Editing a nanobody against Bacillus subtilis YtoQ

The surface of YtoQ covered by this nanobody is largely helical, with exposed tryptophan, methionine and alanine side chains bordered by polar and charged residues. YtoQ is an uncharacterized protein from Bacillus subtilis. The structures and binding effects described here, however plausible, were computed and never measured.

Target sequence: MEFIVYLAGEIHSNWREEIKEKTKSLKLPITFVGPMENHDRSDNIGEEIMGVQPNAVLKDDKASDINNFRTAVLMNKADFVIALFGEKYKQWNTAMDASYAIAKGKPLIIIRPESLHHPLKELSNKANITVETVNQAIKALSYLFETE

Starting nanobody: QVQLQESGGGLVQAGGSLRLSCTTSGFTSEIPALSWFRQAPGEEREFVGAILLIVGFTYYADSVKGRFTISRDNAKNTFYLQMNSLKTEDTAVYYCAAMTDFYSGNPGHSSSYYWGQGTQVTVSS

A model of the two together, with the target as the first chain:
Amino acid sequence: MEFIVYLAGEIHSNWREEIKEKTKSLKLPITFVGPMENHDRSDNIGEEIMGVQPNAVLKDDKASDINNFRTAVLMNKADFVIALFGEKYKQWNTAMDASYAIAKGKPLIIIRPESLHHPLKELSNKANITVETVNQAIKALSYLFETE
Amino acid sequence: QVQLQESGGGLVQAGGSLRLSCTTSGFTSEIPALSWFRQAPGEEREFVGAILLIVGFTYYADSVKGRFTISRDNAKNTFYLQMNSLKTEDTAVYYCAAMTDFYSGNPGHSSSYYWGQGTQVTVSS
């Protein structure tokens, strides 16, 4: 059985590569999807598809439209979501993705450092699992596929 | 129909406080977020802060962080912007806005929102 998992979170560290590598090593039947990790690619996609825009606001609007369409499609296909929160990275988009998962009834794992316990309390109460590390999330994924 | 009504604007001296209210009604589906925006004369509309309604997560623009607080009263369908330590650069029309859908893209950056009429906040020195 093959599962699609959306990885929500910042795109500036290697946490996605860590989870992908470890799940592949464990031979878990998971395909990961997520946002466009190349920041320049996601910023310029509106002009690449729709042509040069007259100003920065319209350039941002077109890129946003295309990236939002991509996110909607991938989140809708996901069987469940893993959302990682970090102390220094923007959290709004990750919280939005987590909120979407909750609203659509998709199972949700939250990864966040202990220091974010209080500001993420309501989110954690509505998520299925809250853990503090990628390794803990991977253990939960390994258990999901345990048949014996 | 969908309605957003701001109140609580007015004239206040620098260093003072003001609380804005936004009452919502007429929504037939779950709203992902409620936001405050502001617009000073001759400037583009600026994000102030927001709350994700399902999870209560709040987020603020750097220019107001630590001075402004968003809260809500679910029983009254009302959400608030508490503005403390006000500065003259906080002078603007403040708008309450509701996000229409999570990932609904469109050509305009604000077209994914229902907007209130706005309330004037004037901070004098």

Residues are numbered sequentially along each chain, without an antibody numbering scheme. At the start, the binder's Ala33, Ala50, Leu52, Phe57 and Tyr59 gathered around target Trp92. In its third binding loop, CDR3, Phe102 and Tyr103 lay against target Met96 and Tyr100. Each mutant was built on and compared with the incumbent, the best design so far.

I54Y, in CDR2, left the ranking about the same and was not kept. Binder Ile54 had rested on target Ile102 and Ala103. Tyrosine reached target Ser99 and Ala103 and preserved the backbone hydrogen bond to Lys126, suggesting room here for a larger side chain.

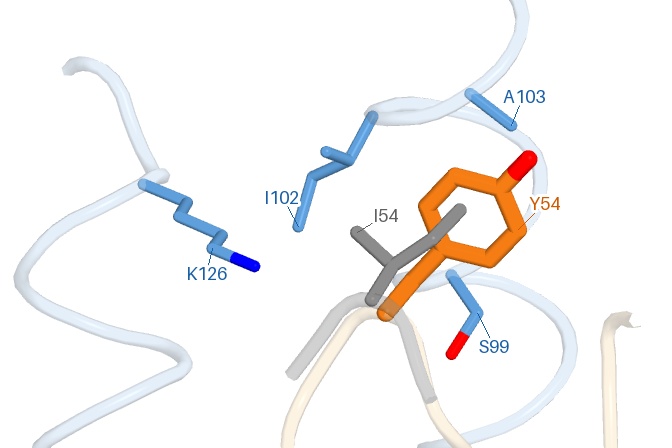
I54Y near Ser99, Ile102, Ala103 and Lys126, with the old side chain gray, the new one orange and target residues blue. Throughout, dashed lines are the polar contacts of just the one model drawn; only those that persist from model to model count as bonds in the text.

The mutant A50E+V55L+F57Y+G108H was far less likely to bind, by the model. No reliable placement emerged. Binder Ala50 had touched target Trp92, so forcing a charge against that ring may have been costly, but the edits were not separated.

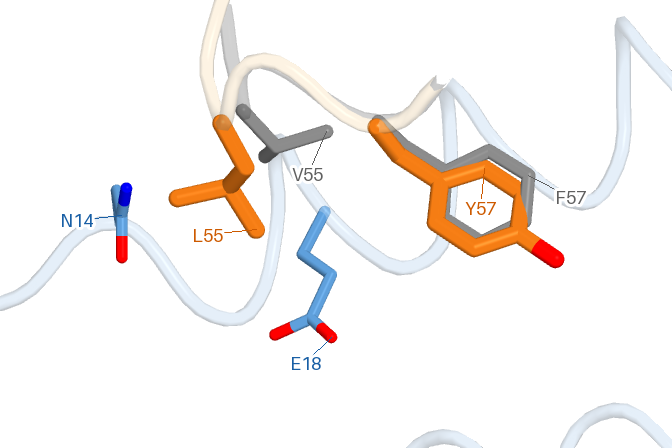
V55L and F57Y near target Asn14 and Glu18, with the old binder laid onto the new pose.

V55K+F57T+Y59F+F102S ranked far lower, and its position on the target was uncertain. Binder Val55, Phe57 and Phe102 had covered nonpolar target residues including Leu123, Trp92 and Met96. Making all three polar plausibly removed too much hydrophobic surface.

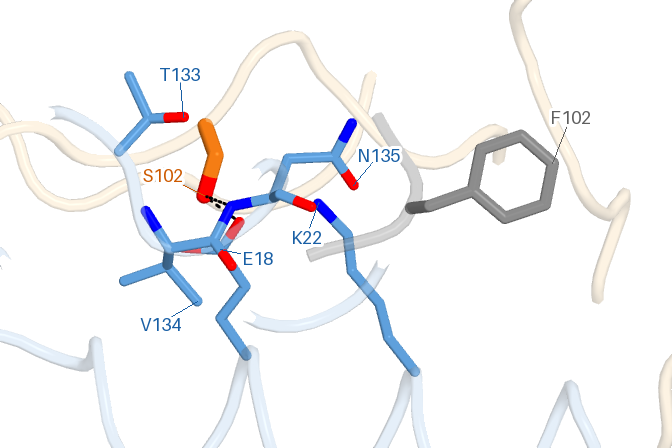
F102S near target Glu18, Lys22, Thr133, Val134 and Asn135, with the old binder superimposed on the new pose.

With L52M+V55I+F57Y+N106E, predicted affinity was essentially unchanged. Binder Met52 kept leucine's partners, Ile55 extended to target Ala95 and Ser99, and the new tyrosine hydrogen-bonded to the target backbone at Tyr89 and Gln91. Binder Tyr103, however, lost its hydrogen bond to target Asp97. Gains and losses may have canceled, and the incumbent stayed.

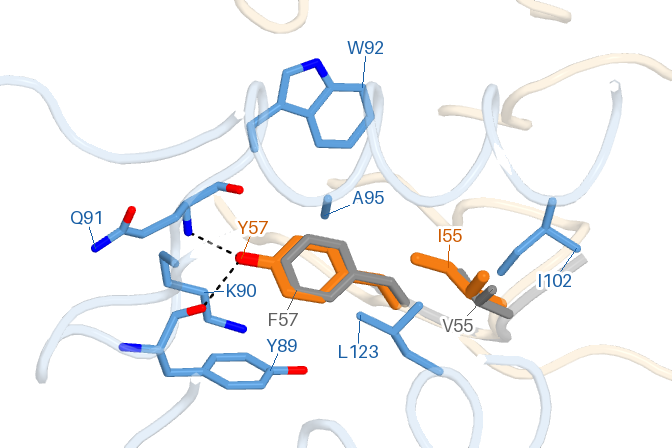
F57Y and V55I among target Tyr89, Lys90, Gln91, Trp92, Ala95 and Leu123.

I51M was computed to be neutral and was set aside. Either side chain at this CDR2 position only grazed target Trp92, which fits a minor role in the interface.

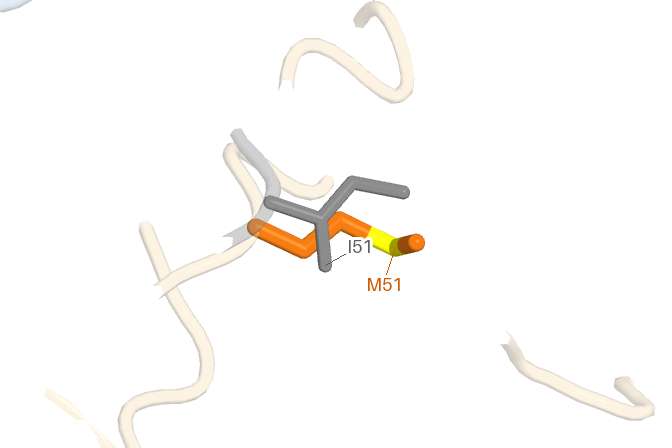
I51M, with no target residue close enough to be drawn.

The CDR3 mutant G105Y was expected to be a weaker binder. Glycine had brushed target Asp65 and Asn68, and tyrosine gained a backbone hydrogen bond to the latter. Elsewhere, binder Tyr103 lost its packing against target Asp97. The bulky ring may have disturbed the loop more than the new bond could repay.

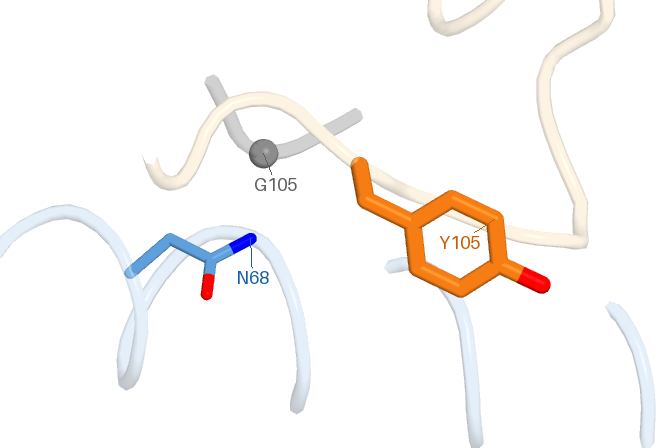
G105Y beside target Asn68, with the old binder laid onto the new pose.

Predicted affinity decreased with E30S+L52I+M99R+P107L. Binder Ile52 retained leucine's contacts and Leu107 reached target Trp92, but binder Arg99 gave up methionine's contact with target Met96. The whole nanobody also shifted, and its Ile54 lost the backbone hydrogen bond to target Lys126. No single edit could be blamed.

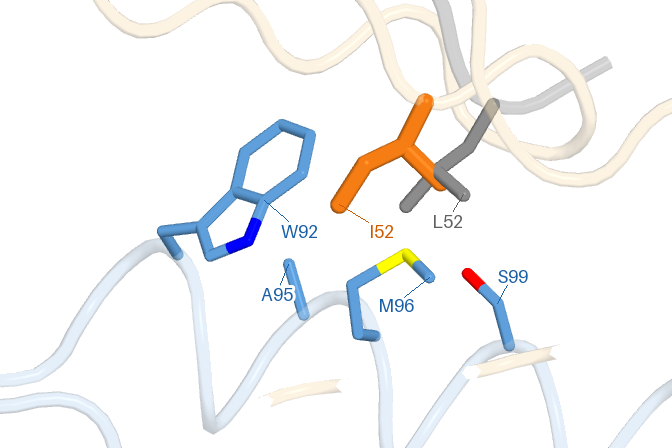
L52I beside target Trp92, Ala95, Met96 and Ser99.

P32L, in CDR1, was computed to be strongly unfavorable. Proline had only skimmed target Met96, yet the mutant had no dependable docking arrangement. So slight a contact does not explain the loss, although leucine may have crowded the loop.

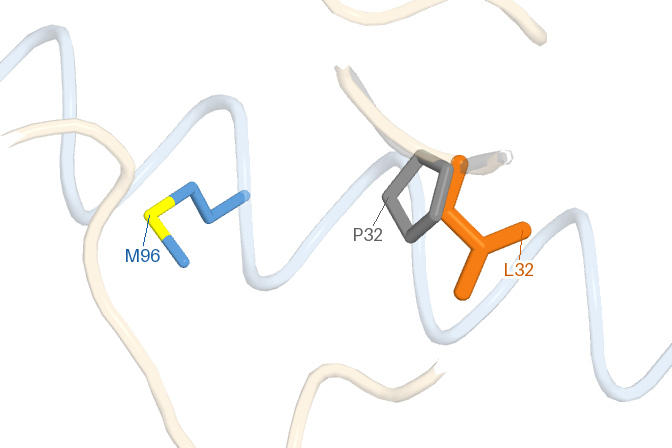
P32L near target Met96.

L52I+F57M+M99R+G108P ranked lower than the incumbent, still the starting design. Binder Met57 held target Ala95 and Leu120 and added Tyr89, but lacked phenylalanine's contacts with Gln91 and Trp92. Binder Arg99 made only glancing contact, and binder Tyr103 left target Asn68. Thinner packing across both loops was a possible cause.

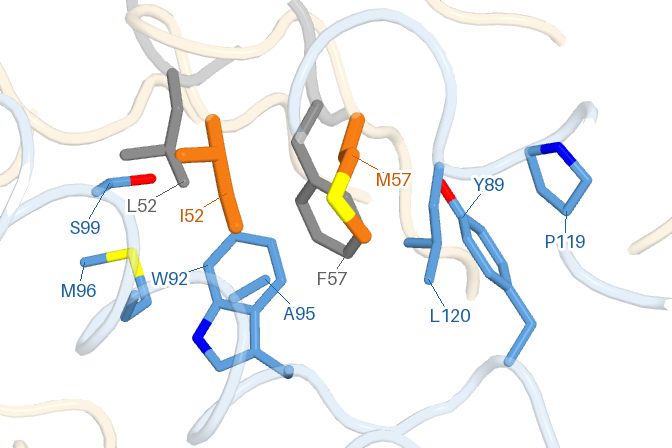
F57M and L52I among target Tyr89, Trp92, Ala95, Met96 and Leu120.

A33V+D101N+F102Y+S112K increased predicted affinity and became the incumbent. Binder Val33 spanned target Trp92 and Met96, where alanine had reached only the tryptophan. Binder Lys112 formed a salt bridge with target Asp65, while binder Asn101 made no lasting contact. As the nanobody repositioned, its Tyr102 stayed on target Met96 and Tyr100 and gained a backbone hydrogen bond to Asn68. Fuller nonpolar packing and charge pairing could both have helped, but the credit belonged to the set.

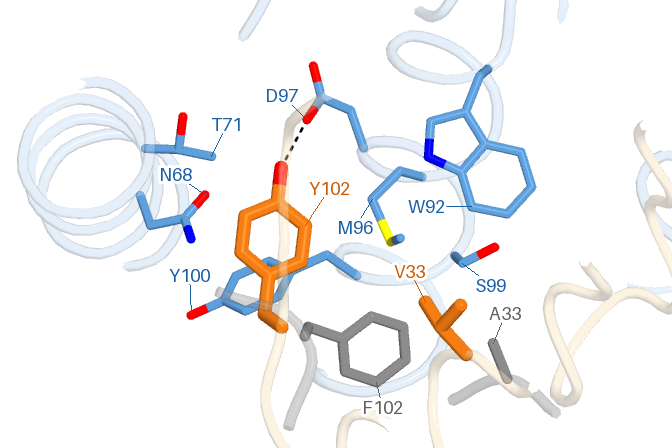
F102Y and A33V among target Asn68, Trp92, Met96 and Tyr100.

L52I+F57M+M99R+G105S was slightly more likely to bind, by the model, and was carried forward. Binder Ser105 added a hydrogen bond to target Ser64, and binder Ile54 gained contact with target Ser99. On the binder, Ile52 kept the same partners, Arg99 made little contact, and Met57 again let go of target Trp92. Three of these edits had ranked lower alongside G108P, so their effect seemed to depend on the background or the fourth edit.

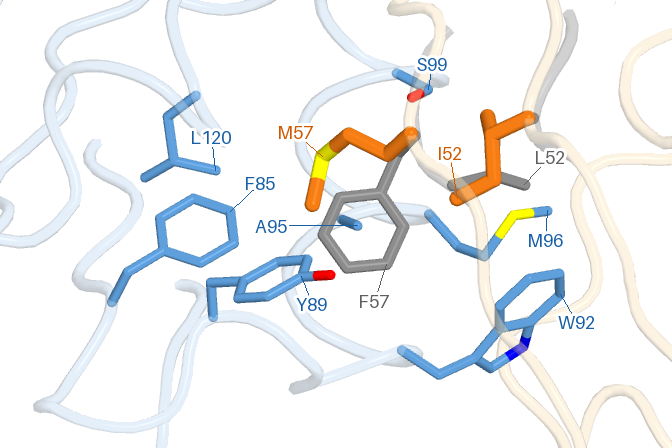
F57M and L52I among target Phe85, Tyr89, Trp92, Ala95, Met96 and Leu120.

The reversion S105G ranked about level, so serine remained. Glycine lost the hydrogen bond to target Ser64 but made backbone bonds to both Trp92 and Asn93 of the target. The serine hydroxyl thus appeared dispensable. Given the earlier result with tyrosine, small size probably mattered more.

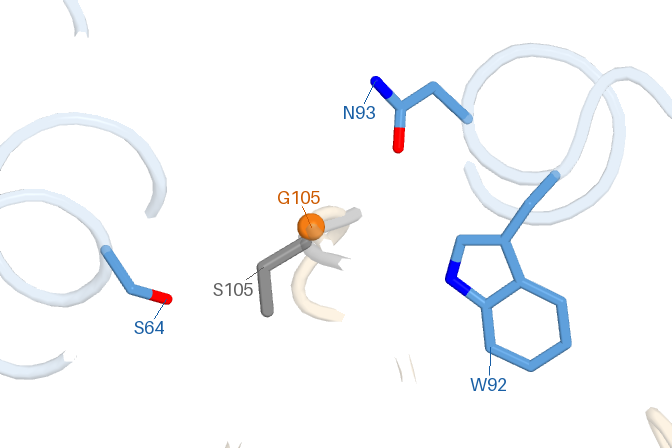
S105G beside target Ser64, Trp92 and Asn93.

I54S sharply decreased predicted affinity. Isoleucine had lain across target Ser99, Ile102, Ala103 and Lys126, whereas serine offered hydrogen bonds to Ser99 and Lys126 in place of that packing. Since tyrosine had been tolerated earlier, the position apparently needed enough nonpolar bulk to cover this patch, and polar bonds were a poor substitute.

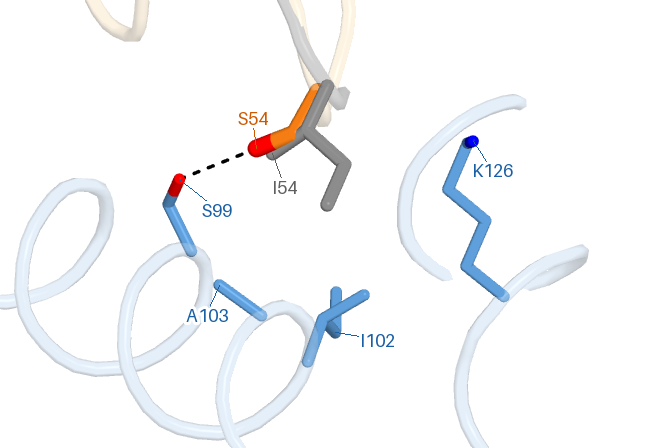
I54S beside target Ser99, Ile102, Ala103 and Lys126.

V33I+Y103F+P107L+H109R was expected to be a much weaker binder. In a shifted complex, binder Phe103 touched more of the target than tyrosine had, adding Thr71, Ala72 and Tyr100. However, binder Ile33 lost target Trp92, and binder Tyr102 lost target Met96. The added contacts may have come at the expense of central ones, though the responsible edit was not isolated.

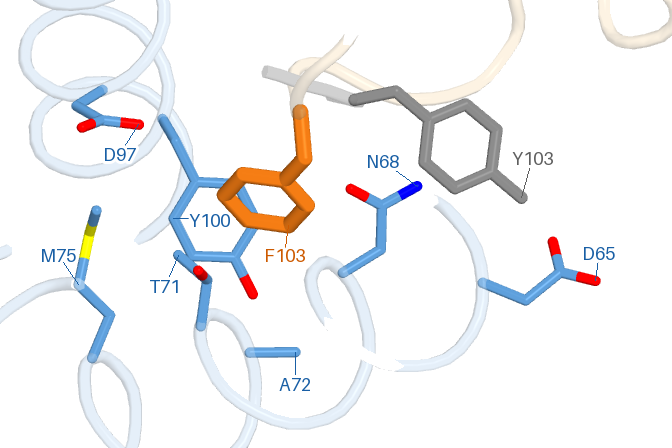
Y103F among target Asn68, Thr71, Ala72 and Tyr100.

M57E+Y59E+N106I+K112H ranked far below the incumbent, and no convincing complex was found. The edits put carboxylates where the binder had covered target Ala95, Leu120 and Trp92, and removed the lysine paired with target Asp65. The cost of stripping water from charged groups is a plausible explanation.

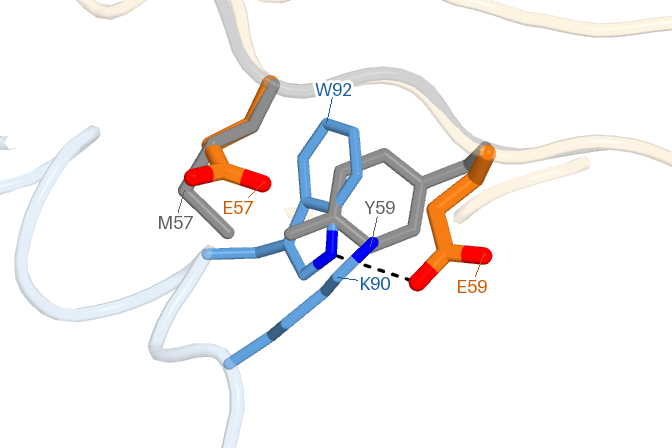
M57E and Y59E near target Lys90 and Trp92, with the old binder overlaid on the new pose.

P32A was computed to be favorable and was kept. Neither proline nor alanine steadily touched the target. Binder His109 gained a hydrogen bond to target Asp61 as binder Ser111 lost one, so the contacts gave no clear explanation. A small residue may have let CDR1 settle better, which would also fit leucine's poor result in the starting background.

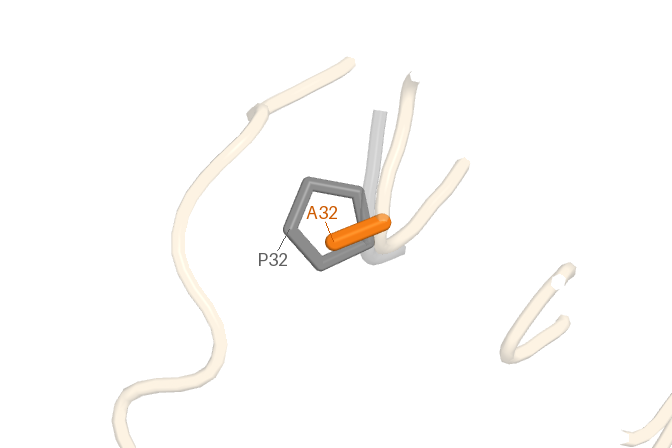
P32A, with no target residue near enough to be shown.

This mutant was the best design overall and ranked far higher than the start. It carried P32A+A33V+L52I+F57M+M99R+D101N+F102Y+G105S+S112K.

Final nanobody: QVQLQESGGGLVQAGGSLRLSCTTSGFTSEIAVLSWFRQAPGEEREFVGAIILIVGMTYYADSVKGRFTISRDNAKNTFYLQMNSLKTEDTAVYYCAARTNYYSSNPGHSSKYYWGQGTQVTVSS

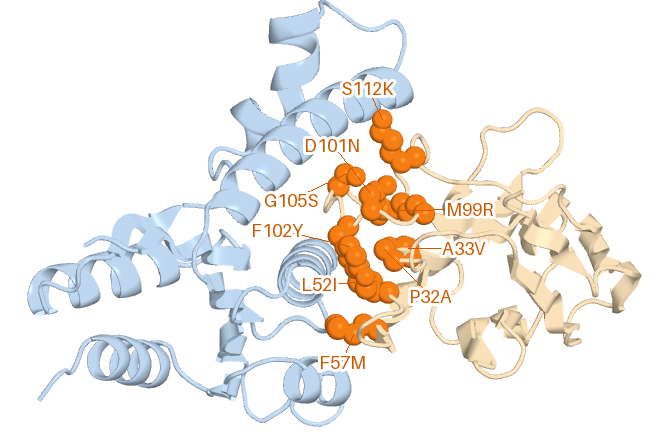
The final complex, with the target pale blue, the binder pale orange and side chains that differ from the start as orange spheres.

The predictions favor a binder that covers target Trp92, Ala95 and Met96 with nonpolar side chains. In the final nanobody, Val33, Ala50, Ile52, Met57 and Pro107 did this together with the rings of Tyr59 and Tyr102. Binder Val55 extended the cover to target Leu123, and binder Ile54 to target Ile102 and Ala103. Position 54 gave the clearest single-edit evidence for a sizable hydrophobic side chain. Along the polar border, the favored design placed binder Tyr103 and Ser104 against target Asn68, and binder His109 in a hydrogen bond with target Asp61.

The predictions also favor small residues at binder positions 32 and 105, namely alanine at the first and glycine or serine at the second. They argue against bulk at either site and against a small polar residue at 54. Less firmly, because those edits came in groups, they discourage charged or small polar replacements at binder positions 50, 55, 57, 59 and 102. On this surface, preserving nonpolar cover was a better guide to predicted affinity than adding hydrogen bonds.